The target is a helix-turn-helix conjugative transposon-like domain-containing protein from Listeria, or possibly one domain of it. Its site is mostly helical, with a short loop, and mixes nonpolar patches with charged side chains. The binder is a nanobody.

Target sequence: MSKGKYIHFDTLVSAKTGDIVAIQDILNQFRGYIISRSLRTAYRPDGSLYQYIDTDVQHKMETDLIEAIYKFEIR

Starting nanobody: EVQLVESGGGLVQPGRSLTLSCAASGFTVSNAILGWYRQAPGKQRELVAAIAGDLTRYADSVKGRFTISRDNAKNSIYLQMNSLRPEDTALYYCAALDFSTREIYWGQGTQVTVSS

Predicted starting complex, target first:
């Protein structure tokens, strides 16, 4: 079982307050998902396929996650 | 090499103001989540203020008195501290989470002492 895939409530509460250690923890836990959604496929001149990371997509997803954390309503 | 250098601390009377500055080098503050932390003797370090993009957050104990800001052109962040109280006495640290590296950088701290 991969550790770091579960966000503790206390970590989320701390991240919502702006704590960068908690935000780092959440970003690291979502790293594999964010990278997988940022992968793109292209062709080499010889017709073979390769994959690369679209860093604009990666950064957009990280920013959206942080905005979601900040806007998450705790009742 | 990444550096965060705080300045502007000192000894002030209650009710007065200070502005803390944090100059960053080795990364771009616009590509980071930035914050001010403080630690008083015998206490845990606590977040005082944070800024990410246009979003700011403040500890309840400083809301209405402290303001965090960022100047992307000077690659710096600031903490305006108004209506200072003795309980604000602490070592204040600038900190940054760089989006590109996901590393956290800490400054060495600047002392703020609020005393009669």

All structures and binding outcomes here come from computation, not measurement. Numbering runs sequentially along each chain and follows no antibody scheme.

At the start, all three binding loops (CDR1, CDR2 and CDR3) touch the target, and the nanobody's framework residues Tyr37 and Leu47 meet the stretch from target Gly18 to Ile20. Each step mutates the current lead, meaning the best nanobody so far, and is compared with it.

Step 1 puts tryptophan in place of Ala52 in CDR2: a probable improvement in binding. Alanine touches only target Tyr70, whereas tryptophan also reaches Thr63, Ile66 and Glu67. The broad indole ring likely helps by covering helix surface that a methyl group leaves exposed. This variant becomes the current lead.

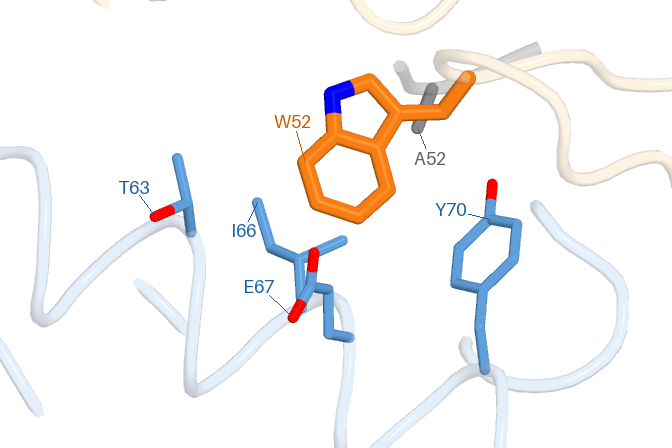
Tryptophan (orange) in place of Ala52 (gray), beside target Thr63, Ile66, Glu67 and Tyr70 (blue). Throughout, dashed lines are the polar contacts of just the one model drawn; a bond that most other predictions lack is treated as absent in the text.

In step 2, there is reason to expect that serine in place of Leu55 in CDR2, with tyrosine in place of Leu97 in CDR3, makes binding much stronger. Serine keeps target Tyr70 but lets go of Lys71. Tyrosine keeps target Ile20 and Gln24 and trades Ile23 for Leu27, while binder Arg102 gains a hydrogen bond to target Gln58. A ring with a polar tip plausibly suits this mixed surface, though the credit cannot be divided. Both mutations enter the current lead.

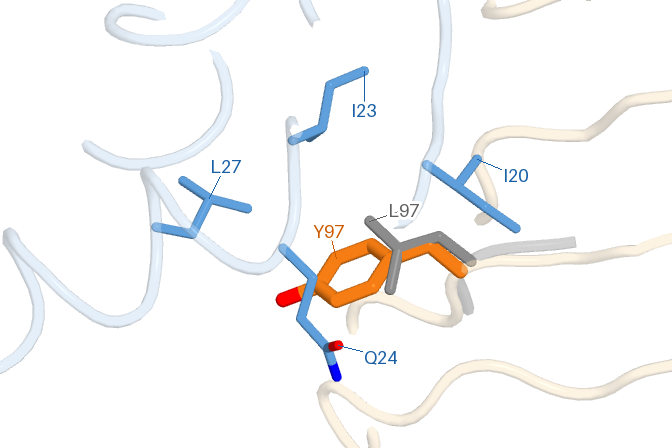
Tyrosine in place of Leu97, with target Ile20, Ile23, Gln24 and Leu27.

The way I read the prediction for step 3, glycine in place of Ile104 in CDR3 is a large loss for binding. Isoleucine rests against target Ile20, Val21 and Gln24; glycine only grazes Gln24. Binder Ile33 and Tyr37 also lose their packing against target Ile20, and binder Arg102 its backbone hydrogen bond to target Gln24. Removing the side chain seems to loosen a whole nonpolar cluster, so isoleucine stays.

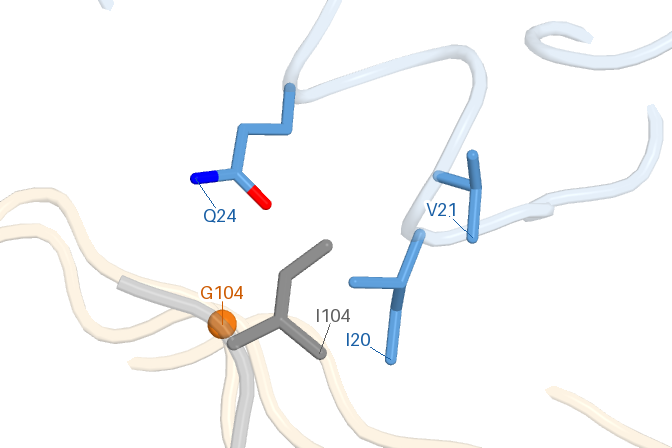
Glycine in place of Ile104, with target Ile20, Val21 and Gln24.

Step 4 puts tyrosine in place of Arg57 in CDR2: a probable severe impairment. Arginine hydrogen-bonds to the backbone of target Lys16 and lies against Thr17 and Tyr70. Tyrosine keeps only Thr17, and neighboring contacts rearrange. Presumably a rigid ring cannot reproduce the reach of arginine's flexible hydrogen-bond donor. The current lead stands.

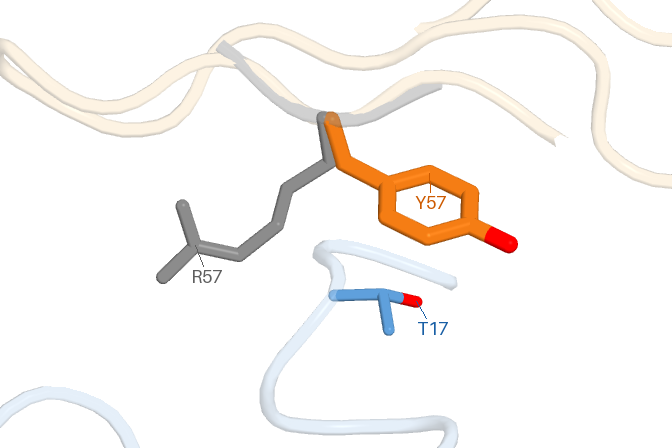
Tyrosine in place of Arg57 near target Thr17, with the old binder laid onto the new pose.

In step 5, we can expect that glutamine in place of Glu103 in CDR3 makes binding neither stronger nor weaker. Either side chain just brushes target Gln24, which may be why removing the charge matters little. Glutamate is kept.

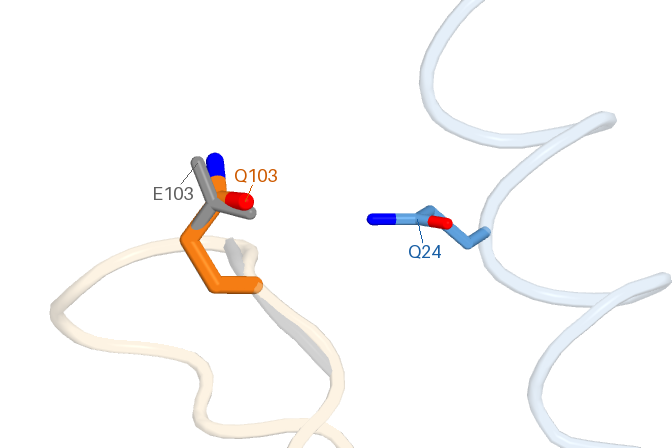
Glutamine in place of Glu103, beside target Gln24.

As I see step 6, leucine in place of Ser55 with isoleucine in place of Arg57 is a large predicted loss. Both positions keep their packing partners, but the hydrogen bond to the backbone of target Lys16 disappears, and binder Leu47 leaves target Thr17 and Asp19. The missing bond is a likely contributor, as in step 4, although the pair does not isolate it. Neither mutation is retained.

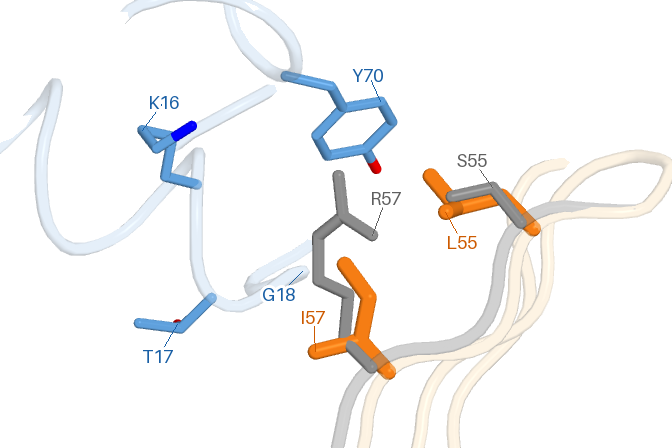
Isoleucine in place of Arg57 and leucine in place of Ser55, with target Lys16, Thr17, Gly18 and Tyr70.

Step 7 puts glutamate in place of Ile33 in CDR1: a probable major impairment. Glutamate still meets target Ile20 and Ile23 and even adds a hydrogen bond to target Tyr70. Stripping water from a charge beside two nonpolar side chains likely costs more than that bond repays. Isoleucine remains.

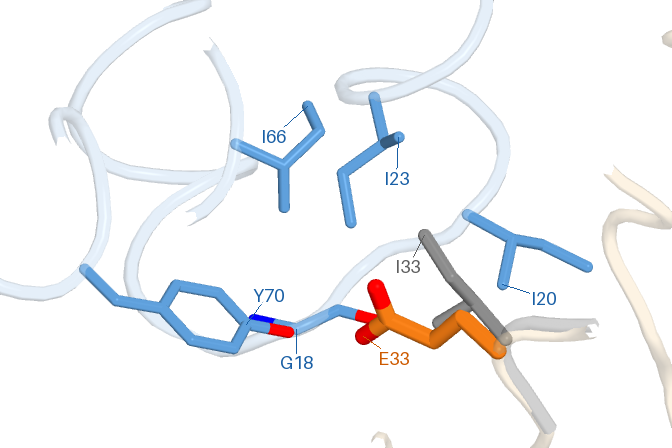
Glutamate in place of Ile33, with target Gly18, Ile20, Ile23, Ile66 and Tyr70.

In step 8, there is reason to expect that phenylalanine in place of Tyr97 makes binding weaker. Both rings lie against target Ile20, Gln24 and Leu27. The hydroxyl is the only chemical difference, so it appears to matter, but the contacts do not show why. Tyrosine stays.

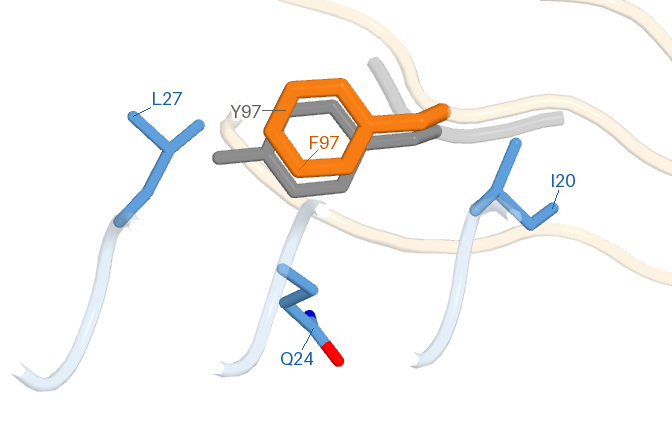
Phenylalanine in place of Tyr97, with target Ile20, Gln24 and Leu27.

I read step 9, leucine in place of both Ile33 and Trp52, as a heavy predicted loss. In the current lead, these residues cover target Ile20 and Ile23 and the helix face from Thr63 to Tyr70. The variant cannot be placed reliably on the target, so its contacts are unknown, and it is dropped. Staying hydrophobic is apparently not enough.

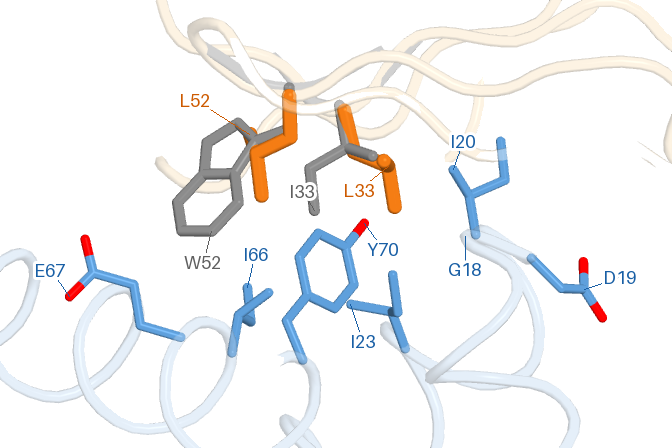
Leucine in place of Ile33 and Trp52, laid onto the earlier design's pose near target Ile20, Ile23, Ile66 and Tyr70.

Step 10 puts phenylalanine in place of both Ser55 and Arg57: a probable impairment. Binder Phe55 adds target Glu67 and Lys71 to its Tyr70 contact, and binder Phe57 spreads over target Lys16, Thr17, Gly18 and Tyr70. Yet the hydrogen bond to the Lys16 backbone is gone, along with some framework packing. The added aromatic surface seems not to compensate, and the current lead holds.

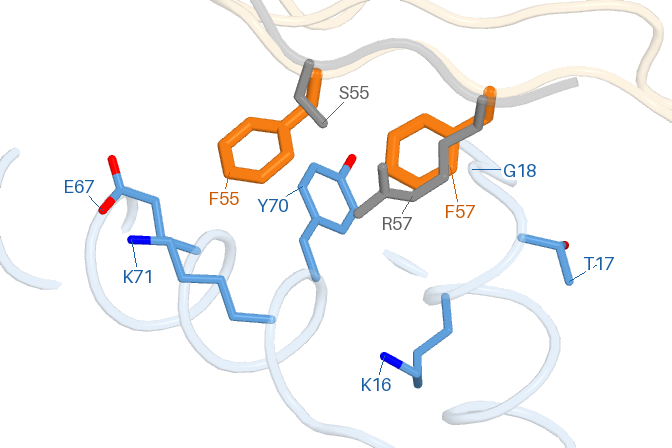
Phenylalanine in place of Ser55 and Arg57, with target Lys16, Thr17, Gly18, Glu67, Tyr70 and Lys71.

In step 11, tyrosine in place of Ser55 with phenylalanine in place of Tyr97 is expected to weaken binding. Binder Tyr55 gains a hydrogen bond to target Glu67, and binder Arg57 one to the backbone of target Tyr70, while position 97 keeps its partners. Phe97 was unfavorable alone, and the new bonds evidently do not rescue it. Neither mutation is kept.

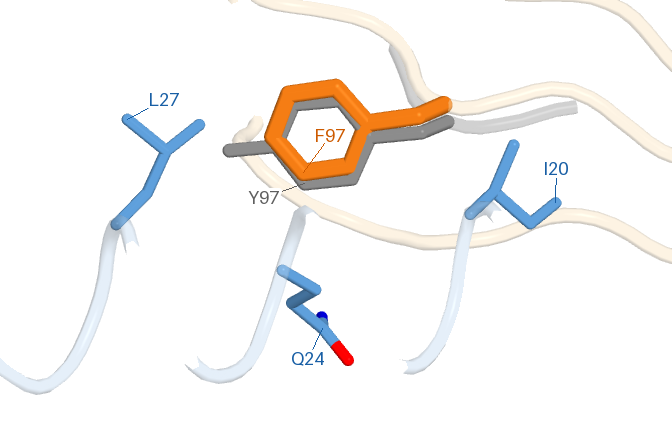
Phenylalanine in place of Tyr97, beside target Ile20, Gln24 and Leu27.

The way I see step 12, isoleucine in place of Ala96 in CDR3 is a predicted loss. Both residues only skim target Ile20, but binder Tyr37 loses its packing there and binder Leu47 leaves target Thr17. The extra bulk may disturb the neighbors while adding little contact of its own. Alanine stays.

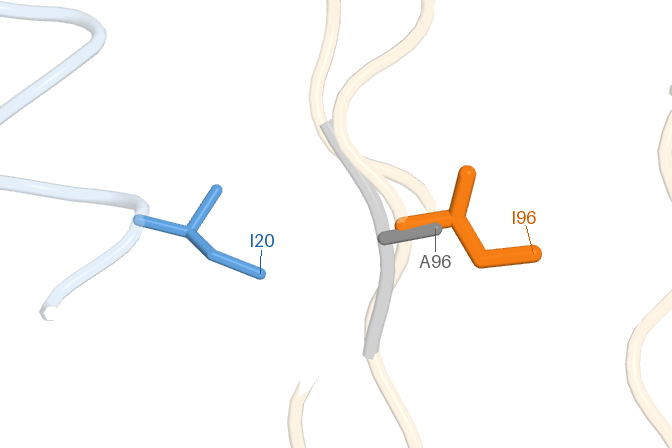
Isoleucine in place of Ala96, near target Ile20.

Step 13 puts arginine in place of Trp52 and leucine in place of Ala96: a probable severe impairment. Arginine keeps target Ile66 and forms a salt bridge with Glu67, but gives up Thr63 and Tyr70. Leucine finds no lasting partner. A charge pair may be a poor substitute for the indole's coverage, though bulk at position 96 could also contribute. Both are set aside.

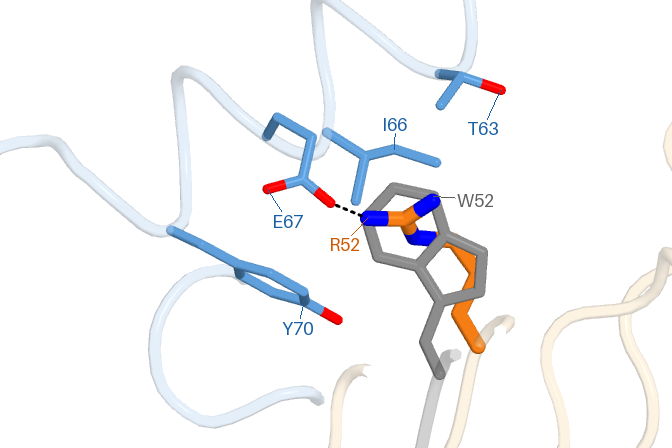
Arginine in place of Trp52, with target Thr63, Ile66, Glu67 and Tyr70.

In step 14, we have reason to expect that serine in place of Phe99 with tyrosine in place of Ile104 makes binding far weaker. In the current lead, Phe99 of CDR3 covers target His59, Thr63 and Ile66, while Ile104 covers the patch around target Val21. The variant has no trustworthy modelled pose, so lost packing at one position and crowding at the other are only guesses. It is not carried forward.

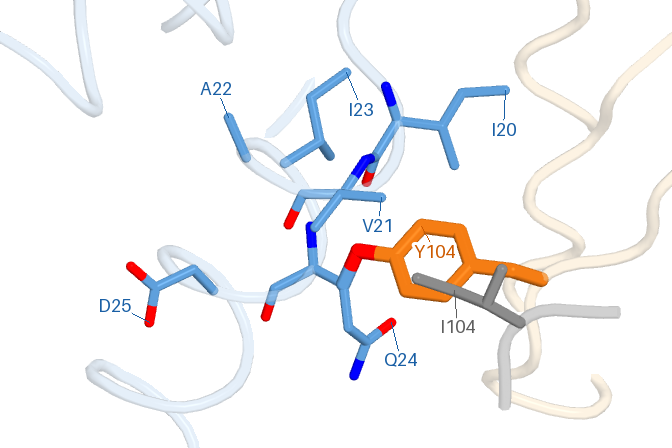
Tyrosine in place of Ile104, with target residues Ile20 through Asp25.

I take step 15, valine in place of both Ile33 and Trp52, to be a large predicted loss. Binder Val33 keeps target Ile23 but loses Ile20; binder Val52 keeps target Ile66 and Tyr70 but loses Thr63 and Glu67. The shorter side chains seem unable to span their patches, though their separate costs are unknown. The current lead is unchanged.

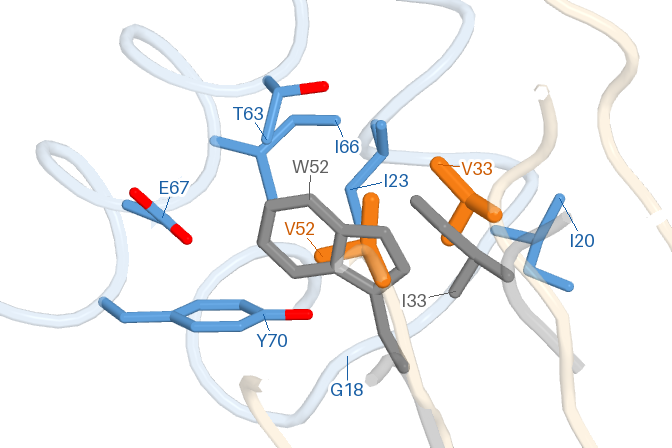
Valine in place of Ile33 and Trp52, with target Ile20, Ile23, Thr63, Ile66, Glu67 and Tyr70.

Step 16 puts lysine in place of Phe99 and valine in place of Ile104: a probable major impairment. Lysine holds none of the ring's contacts steadily, valine misses target Val21, and binder Trp52 shifts from target Thr63 and Glu67 toward Lys16, Gly18 and Ile23. Reduced nonpolar packing in CDR3 may let the binder settle differently. Neither mutation is adopted.

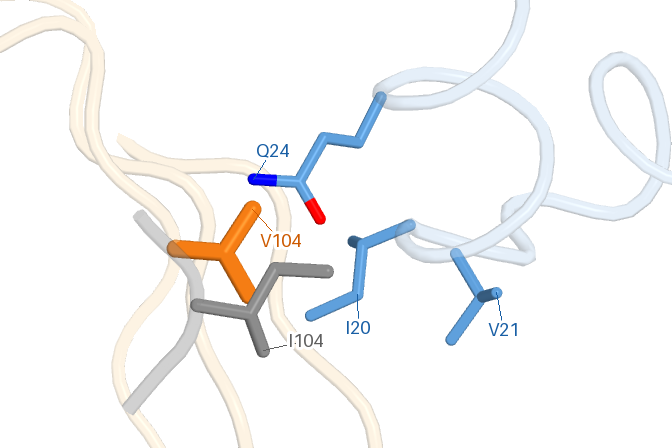
Valine in place of Ile104, with target Ile20, Val21 and Gln24.

In step 17, leucine in place of Ala95 with tyrosine in place of Arg102, both in CDR3, is expected to make binding much weaker. Leucine makes fuller contact with target Ile20, but binder Tyr37 and Leu47 lose packing. Tyrosine hydrogen-bonds to target Glu62 and removes a like-charge pairing with target Arg31, yet forfeits the salt bridge to Glu62 and the bond to Gln58. Either mutation could be responsible, and neither is kept.

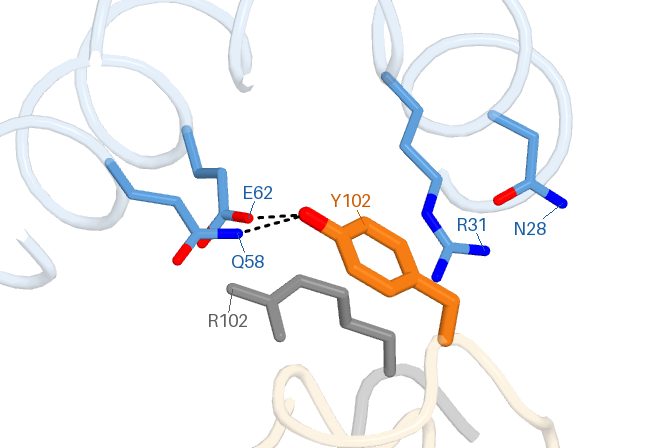
Tyrosine in place of Arg102, with target Asn28, Arg31, Gln58 and Glu62.

As I read step 18, alanine in place of Ile104 is a large predicted loss. Alanine loses target Val21 and scarcely reaches Ile20 and Gln24, although binder Ala95 and Trp106 now meet target Ile20. Together with the glycine variant, this suggests that the position needs substantial nonpolar bulk. Isoleucine is retained.

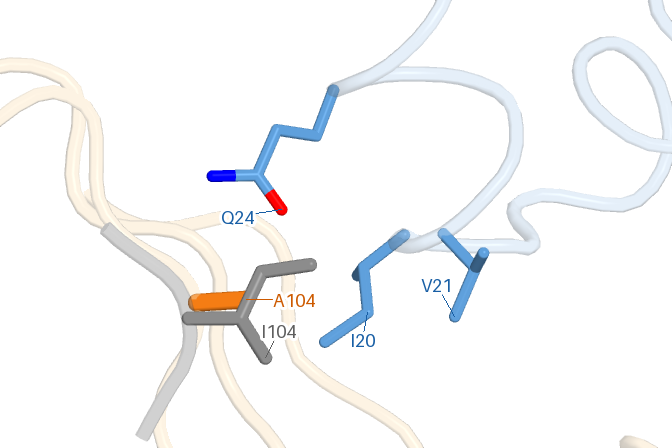
Alanine in place of Ile104, with target Ile20, Val21 and Gln24.

Step 19 puts asparagine in place of Tyr97: a probable severe impairment. Tyrosine spans target Ile20, Gln24 and Leu27, and a short amide presumably cannot. The variant's placement is too uncertain to check this against contacts. Tyrosine remains.

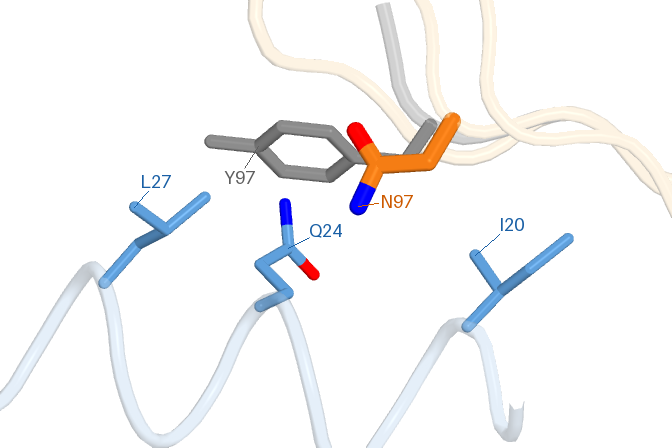
Asparagine in place of Tyr97, with target Ile20, Gln24 and Leu27.

The best design overall comes from step 2 and is predicted to bind far better than the start. It carries tryptophan in place of Ala52, serine in place of Leu55 and tyrosine in place of Leu97, and its interface is modelled with confidence.

Final nanobody: EVQLVESGGGLVQPGRSLTLSCAASGFTVSNAILGWYRQAPGKQRELVAAIWGDSTRYADSVKGRFTISRDNAKNSIYLQMNSLRPEDTALYYCAAYDFSTREIYWGQGTQVTVSS

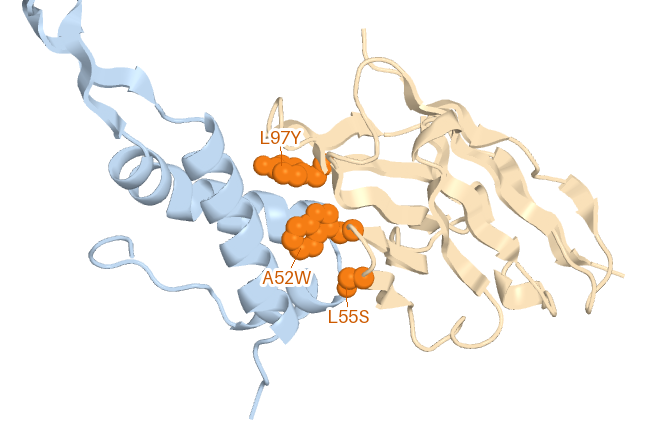
The whole final complex, with the target pale blue, the binder pale orange and side chains that differ from the start as orange spheres.

The predictions favor a binder that covers two largely nonpolar patches. Around target Ile20, they favor isoleucine at binder positions 33 and 104 and tyrosine, hydroxyl included, at 97. Around target Ile66, they favor tryptophan at 52 and apparently phenylalanine at 99, which was changed only in pairs. Polar contacts complete the interface: binder Arg57 reaches the backbone of target Lys16 and, on less direct evidence of its value, binder Arg102 engages target Gln58 and Glu62. Framework Tyr37 and Leu47 support the target's short loop, serine suffices at binder position 55, and position 103 accepts glutamate or glutamine.

The same predictions argue against a negative charge at binder position 33, tiny side chains at 104, a ring at 57 and added bulk at 96. They also discourage giving up well-fitted nonpolar packing for the sake of a new hydrogen bond or salt bridge.